Mutating a nanobody against a blue copper domain protein

A tryptophan in a loop, with acidic residues close by, is the most distinctive feature of this site. The target is a blue (type 1) copper domain-containing protein from Gammaproteobacteria, possibly just one domain of it, and the binder is a 122-residue nanobody. The structures and effects on binding below are a computer model's best guesses, and none of them has been measured.

Target sequence: MPNKSRARFITSIFILAFSFGVAQAGEHEIGMAGWEFNPAELTITAGETVVWYNDDDTNHDIAFEIEFENAPTLEKPHKVRSTKRYAMTFNQPGIYRYTCKIHRDYDMKGVIIVKEADK

Starting nanobody: QVQLAESGGGLVQAGGSLRLSCAASGRTSSIEKMGWFRQAPGKERDFVAGINLGTGKTYYADSVKGRFTITRDNYKNTLYLQMDSLKPEDTAVYYCKGVLKPPGSPRYDNVWGQGTLVTVSS

Modelled complex:
Amino acid sequence: MPNKSRARFITSIFILAFSFGVAQAGEHEIGMAGWEFNPAELTITAGETVVWYNDDDTNHDIAFEIEFENAPTLEKPHKVRSTKRYAMTFNQPGIYRYTCKIHRDYDMKGVIIVKEADK
Amino acid sequence: QVQLAESGGGLVQAGGSLRLSCAASGRTSSIEKMGWFRQAPGKERDFVAGINLGTGKTYYADSVKGRFTITRDNYKNTLYLQMDSLKPEDTAVYYCKGVLKPPGSPRYDNVWGQGTLVTVSS
């Protein structure tokens, strides 16, 4: 539990009125299916969120090549079980390469390109 | 609305070869990727080989690289797995998998065949 202070307004609060599934502006999706990240290359603006969905019926993981914030690393990857998801917000411009370590990493890899908001 | 049917399994001696087939039928235009998995007794289903049908890129588990070859026949909607230099540890039920992207959906779907048994005797 990286941040217990949130009281976990977990979805519950918003859902009732209407749902906006909220993959709205500022949120981007990547599907983990068929041995690939879909898309494998994604460009976003600083401050935006990426959500990985495991659409496979096997486990995948996410591991970034460099350390930043609390991102999962090659030594401590984040496992995403089938049907589950994982989300990260990228606040700093840069190029963030990552892999699924479970699948011999070099074959299942992706990159998040984060641009400054004002261009 | 996609069906997959595997064939070609059987008993073979170590060092031998076998070719598996997976025929796809139904709404096959939604299939973006296809592949082979296997499940040995008491083990989980493991990835063997896959292909992205749009790009032609192929993928192999390390344990089968250089011995297995995945190919396709576009005209027959059929996926093949050529298995050479077979070893007893290749013994498993082999499953064909389709990865579908339904129009208008943000999510991928999976479809499986019923499996075909490969037994490699020593």

Numbering runs sequentially along each chain, with no antibody scheme. That tryptophan is the target's Trp35, and it starts out against the binder's Lys33 (CDR1), Tyr59 (CDR2) and framework Phe37 and Phe47. Next door, the target's Glu36 pairs with Lys33 and hydrogen bonds to Asn52 and Tyr59. The binder's CDR3 meets more acid: Lys97 pairs with the target's Asp56 and Asp57, and Arg107 with its Glu29 and Asp55. Each round mutates the running best, which at first is this starting design.

Round 1 is Asn52His in CDR2, which in silico should lower affinity for the target. Asparagine hydrogen bonds to the target's Glu36, while histidine only grazes it, and the binder's Tyr59 loses its hold on Glu36 too. The bulkier ring probably cannot put a donor where the amide does.

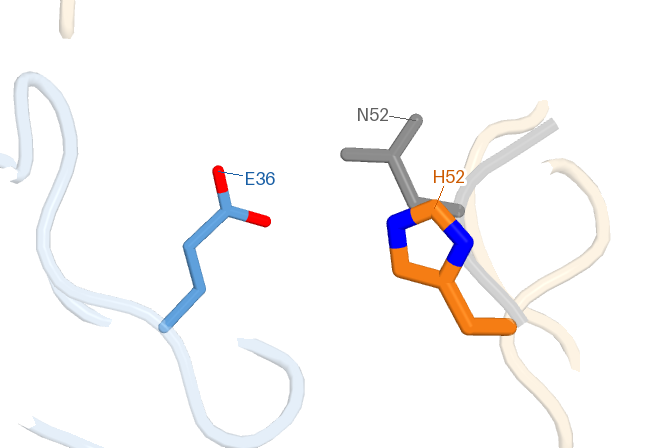
Asn52His beside the target's Glu36, with the old side chain in gray, the new one in orange and target residues in blue. Only one of the repeated predictions is pictured each time, with dashes for its possible hydrogen bonds; the text counts only contacts that most of the models share.

With Arg107Gly in round 2, the binder likely ranks far below the running best. This CDR3 arginine forms salt bridges with the target's Glu29 and Asp55 and lies against Tyr53. The glycine variant cannot be placed reliably, so I can only infer that losing both the charge and the long side chain removes an anchor.

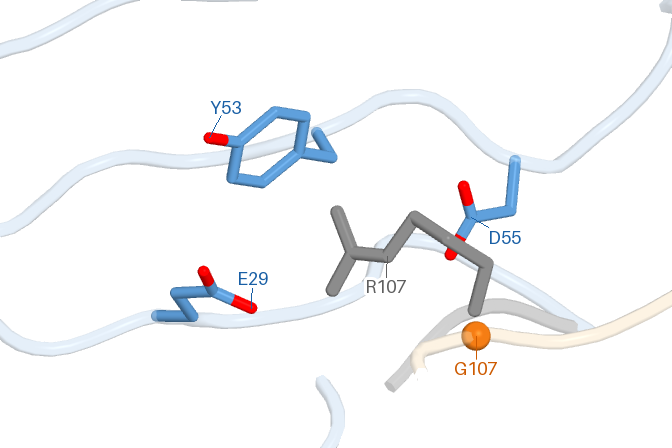
Arg107Gly laid onto the earlier pose, with the target's Glu29, Tyr53 and Asp55.

The way I read the prediction for round 3, Met34Phe is a non-event for binding. Both side chains at this CDR1 position merely brush the target's Trp35, so the ring adds no real contact. The neighboring Lys33 slips off Trp35 at no apparent cost.

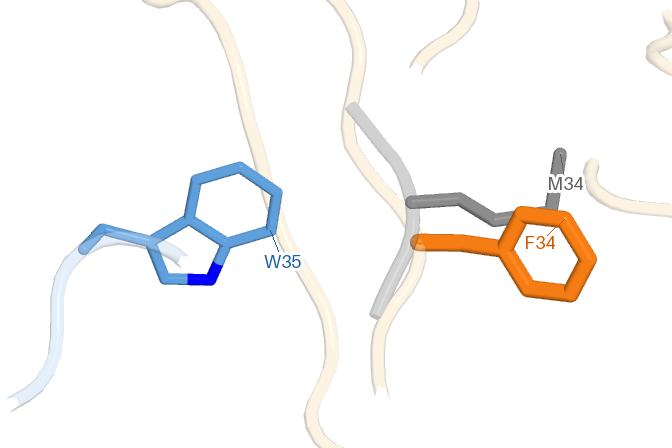
Met34Phe near the target's Trp35.

What Asn52Ala, Tyr59Asn and Pro106Tyr do to predicted binding in round 4 is weaken it severely. The two CDR2 mutations remove side chains that hydrogen bond to the target's Glu36, one of which also covers Trp35. The CDR3 proline only skims Glu29. Stripping CDR2 is a plausible cause, but with no trustworthy pose and all three changed together, I cannot assign blame.

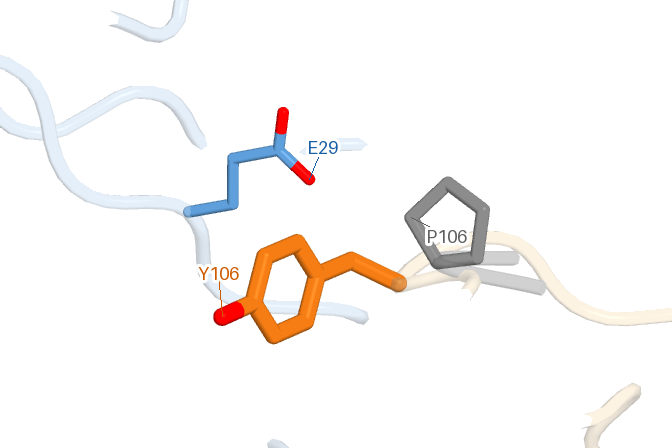
Pro106Tyr laid onto the earlier pose, with the target's Glu29.

Round 5 combines Lys33Leu, Tyr59Asp and Val99Thr, which in silico should leave affinity about where it is. Leucine keeps lysine's contact with the target's Gly34 and Trp35 but gives up its polar bonds, including the Glu36 salt bridge. Asp59 touches Trp35 and hydrogen bonds to the target's Tyr106, while Thr99 in CDR3 loses valine's contact with Gly34. The pose shifts and both framework phenylalanines leave Trp35 for other partners, so gains and losses may cancel.

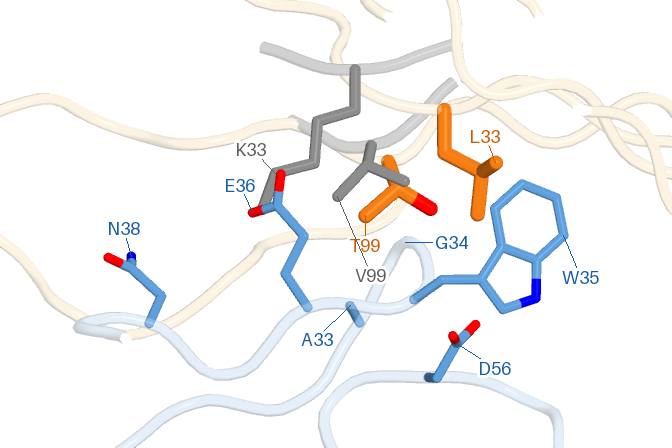
Lys33Leu and Val99Thr, with target residues including Ala33, Gly34, Trp35 and Glu36.

With Ile51Phe, Lys97Arg and Val99Ala in round 6, the binder likely falls well below the running best, and no dependable pose emerges. Ile51 in CDR2 is marginal to the target's Trp35, Lys97 bridges Asp56 and Asp57, and Val99 rests on Gly34. Arginine keeps the charge, so shape may be the trouble, though any of the three could be responsible.

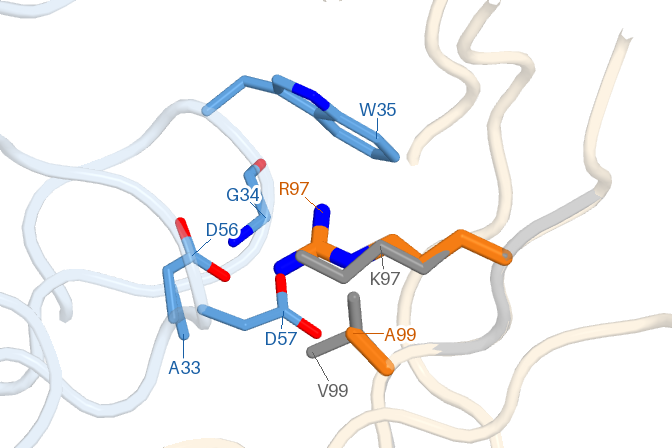
Lys97Arg and Val99Ala laid onto the earlier pose, with target residues including Gly34, Asp56 and Asp57.

As I see the model's answer in round 7, Pro106Leu makes no real difference to binding. Proline and leucine both sit at the fringe of the target's Glu29, so there is little side-chain contact to gain or lose.

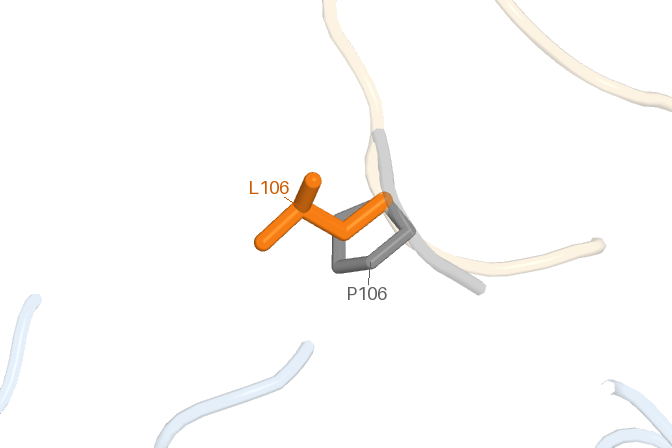
Pro106Leu with the old binder laid onto the new pose, and no target residue close enough to draw.

What Asn52Tyr does in round 8 is sharply weaken predicted binding. Tyrosine trades the hydrogen bond to the target's Glu36 for contact with Gly34 and Trp35. The pose shifts, taking the binder's Lys33 off Gly34 and its Phe37 off Trp35. Together with histidine, this suggests that a ring is a poor fit at position 52.

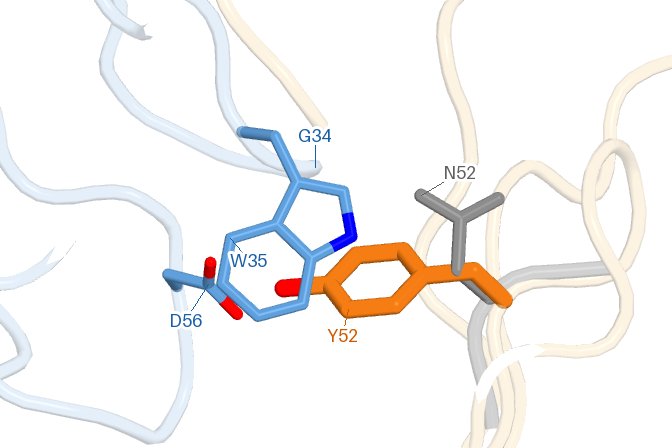
Asn52Tyr with the old binder laid onto the new pose, near the target's Gly34, Trp35 and Asp56.

Round 9 brings Leu53Phe, Leu100Ala and Tyr108Phe, which in silico should not appreciably alter affinity. Binder positions 53 (CDR2) and 100 (CDR3) make no lasting contact with the target before or after. Phe108 in CDR3 lies against the target's Ala33, Asn38 and Asp55 as tyrosine does, though the backbone hydrogen bond to Asp55 is no longer seen.

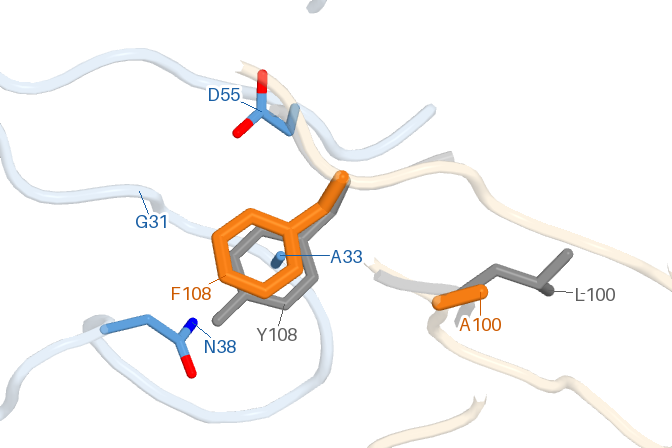
Tyr108Phe and Leu100Ala, with the target's Gly31, Ala33, Asn38 and Asp55.

With Arg107Tyr in round 10, the binder likely ranks far behind the running best. Tyrosine could in principle stack on the target's Tyr53, but it cannot replace the salt bridges to Glu29 and Asp55, and the model finds no convincing placement. Since glycine fares as badly, I infer that bulk cannot stand in for the positive charge.

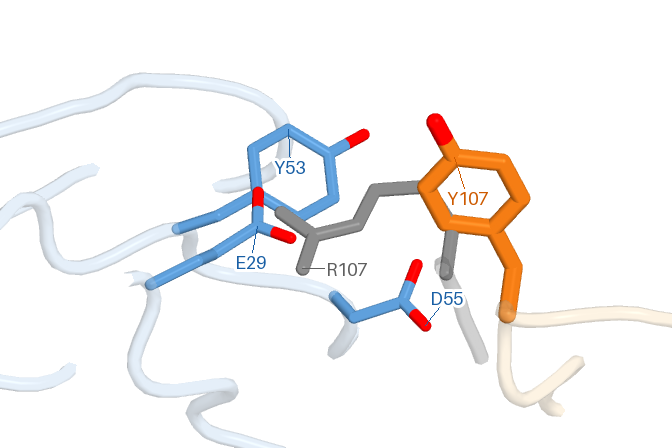
Arg107Tyr, with the target's Glu29, Tyr53 and Asp55.

Round 11 is Tyr108Phe alone, and the way I see it, this is a predicted gain for binding. The ring keeps the target's Ala33, Asn38 and Asp55, along with the backbone bond to Asp55, and now also reaches Gly31, Met32 and Glu36. Shedding the hydroxyl probably lets it settle closer without burying a polar group. The binder's Lys101 gains a salt bridge to Glu36, while Lys33 and Phe37 come off Trp35. The companion mutations in round 9 seem to mask this benefit, for reasons the contacts don't reveal. This becomes the running best.

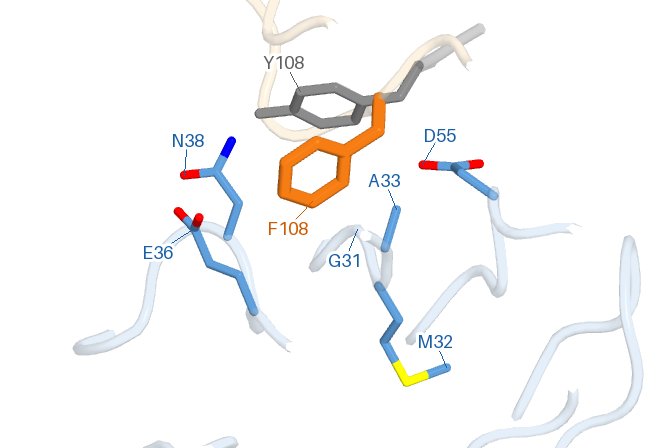
Tyr108Phe among the target's Gly31, Met32, Ala33, Glu36, Asn38 and Asp55.

What Lys33Asn, Pro106Tyr and Phe108Trp do to modelled binding in round 12 is weaken it greatly. Asn33 reduces the salt bridge with the target's Glu36 to a hydrogen bond, and the binder's Lys101 loses its bridge there too. The new tyrosine keeps proline's backbone bonds to Gly31 and Asn38 but leaves Glu29 for Asn38 and Pro39. Trp108 retains phenylalanine's contacts and adds a hydrogen bond to the Gly31 backbone. Lost charge pairing or crowding could be at fault, but the contacts hardly explain so large a drop.

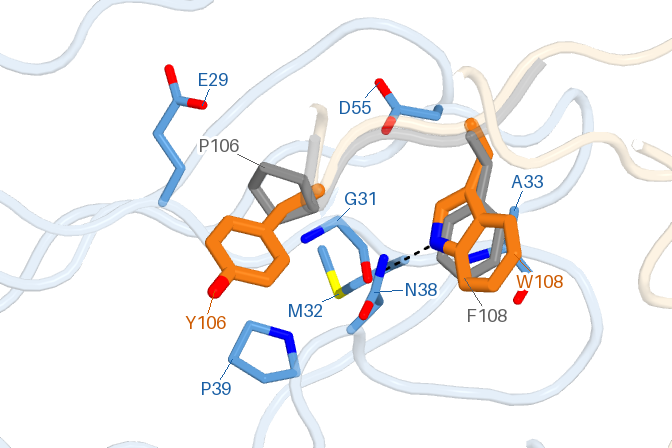
Phe108Trp and Pro106Tyr, with target residues including Gly31, Asn38, Pro39 and Asp55.

In silico, round 13's Tyr59Ile should leave affinity essentially unchanged. In the running best, Tyr59 lies against the target's Trp35 and Tyr106 and no longer bonds to Glu36, so a plain hydrophobe can apparently do the same job. Isoleucine keeps both contacts, though the binder's Pro106 loses its backbone bond to Gly31.

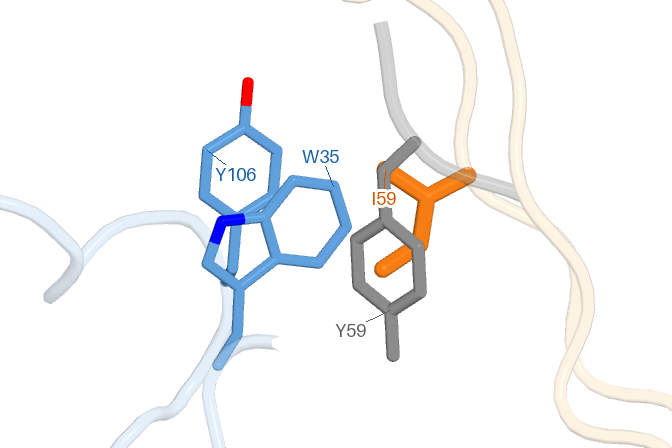
Tyr59Ile against the target's Trp35 and Tyr106.

With Ser30Asp, Glu32Asp and Lys33Leu in round 14, the binder likely ranks above the running best. In CDR1, position 30 stays clear of the target, and Asp32, like the glutamate it replaces, sits near the like-charged Glu36. Leu33 gives up lysine's salt bridge to Glu36 and hydrogen bond to Gly34 but covers both Gly34 and Trp35. The binder's Asn52 regains its bond to Glu36 as Phe108 draws away from that residue. A hydrophobe against the indole is an appealing explanation, but it is not isolated. All three mutations carry forward.

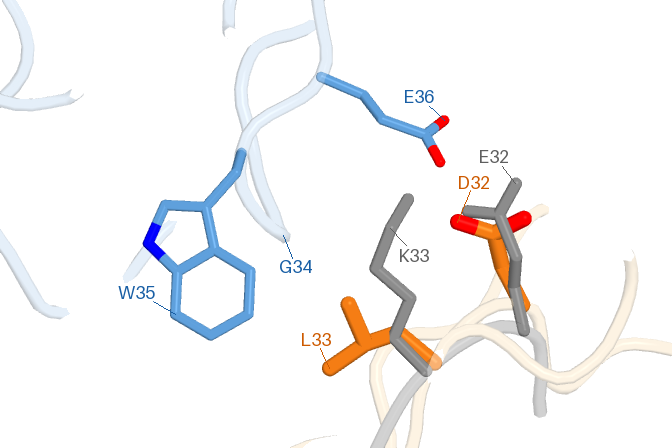
Lys33Leu and Glu32Asp, with the target's Gly34, Trp35 and Glu36.

Round 15 retries Arg107Tyr, and I read the prediction as a heavy loss for binding. By now the arginine pairs only with the target's Asp55 and still leans on Tyr53, yet replacing it again leaves no credible pose. The contact with Asp55 therefore looks important even without Glu29.

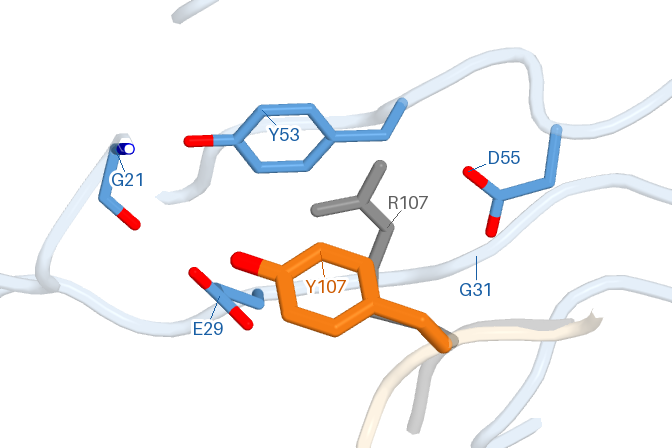
Arg107Tyr laid onto the earlier pose, with target residues including Glu29, Tyr53 and Asp55.

Round 16 retries Tyr59Ile, and what it does to predicted binding this time is strengthen it. Isoleucine again takes over tyrosine's contacts with the target's Trp35 and Tyr106. The binder's Leu33 extends to Glu36, while Val99 leaves Gly34 and Lys101 loses its salt bridge. Since round 13 is neutral, the benefit seems to depend on the new CDR1, perhaps because Leu33 and Ile59 fit around Trp35 well as a pair. This is the new running best.

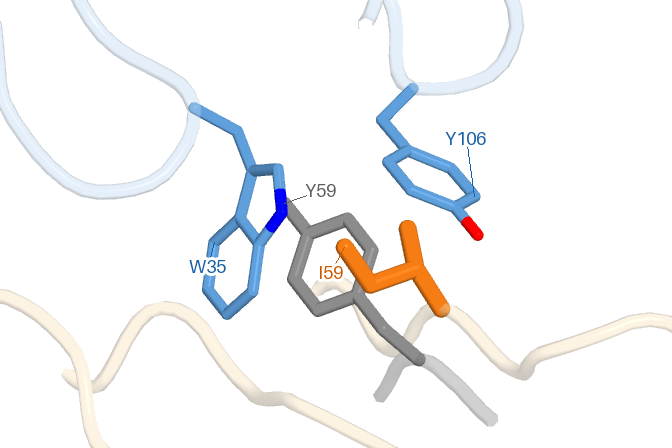
Tyr59Ile with the target's Trp35 and Tyr106.

Round 17 combines Leu33Lys, Ile59Tyr and Val99Ile, which in silico should reduce affinity. Lys33 recovers its bonds to the target's Gly34 and Glu36 but leaves Trp35, and Tyr59 touches the same rings as isoleucine. Ile99 makes firmer contact with the target's Ala33. The binder's Lys101 pairs with Glu36 again, while Asn52 lets go of it. The restored salt bridges do not appear to pay for what is lost, though no single mutation can be blamed.

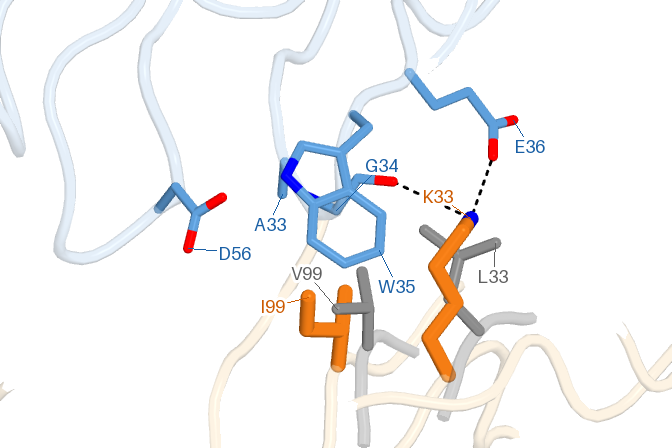
Leu33Lys and Val99Ile, with target residues including Ala33, Gly34, Trp35 and Glu36.

With Phe108Ile in round 18, the binder likely ranks far below the running best. Isoleucine holds on to the target's Ala33, Asn38 and Asp55 but misses Gly31, Met32 and Glu36, and the binder's Asn52 again loses its Glu36 bond. Hydrophobicity alone seems insufficient here, since a short branched side chain cannot span the surface that the flat ring covers.

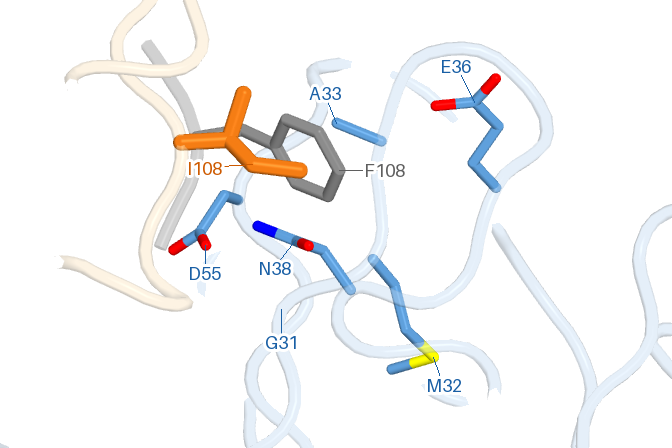
Phe108Ile, with the target's Gly31, Met32, Ala33, Glu36, Asn38 and Asp55.

The best design overall comes from round 16 and carries Ser30Asp, Glu32Asp, Lys33Leu, Tyr59Ile and Tyr108Phe. It is predicted to bind far better than the start, with a confidently modelled interface.

Final nanobody: QVQLAESGGGLVQAGGSLRLSCAASGRTSDIDLMGWFRQAPGKERDFVAGINLGTGKTIYADSVKGRFTITRDNYKNTLYLQMDSLKPEDTAVYYCKGVLKPPGSPRFDNVWGQGTLVTVSS

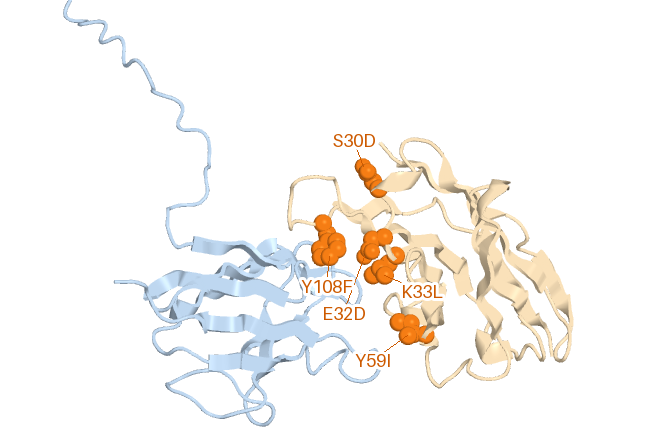
The final complex, with the target in pale blue, the binder in pale orange and side chains that differ from the start as orange spheres.

So what does this target want? Around its Trp35, the predictions favor nonpolar side chains: Leu33 and Ile59 in combination, backed by framework Phe47. For the surface running from its Gly31 to Asn38 and across to Asp55, they favor phenylalanine at binder position 108. The target's aspartates are best served by Arg107 on Asp55 and Lys97 on Asp56 and Asp57, although Lys97 is never varied alone. Asn110 and Trp112, both untested, add hydrogen bonds to that same loop. For the target's Glu36, the small, polar Asn52 is favored, and salt bridges appear dispensable.

The predictions argue against giving up Arg107, putting a ring at 52 or shrinking 108 to isoleucine. Swapping hydrophobes at the fringe, as at binder positions 34 and 106, offers little on its own. Position 59 is the reminder that a neutral mutation can deserve another try once its surroundings change.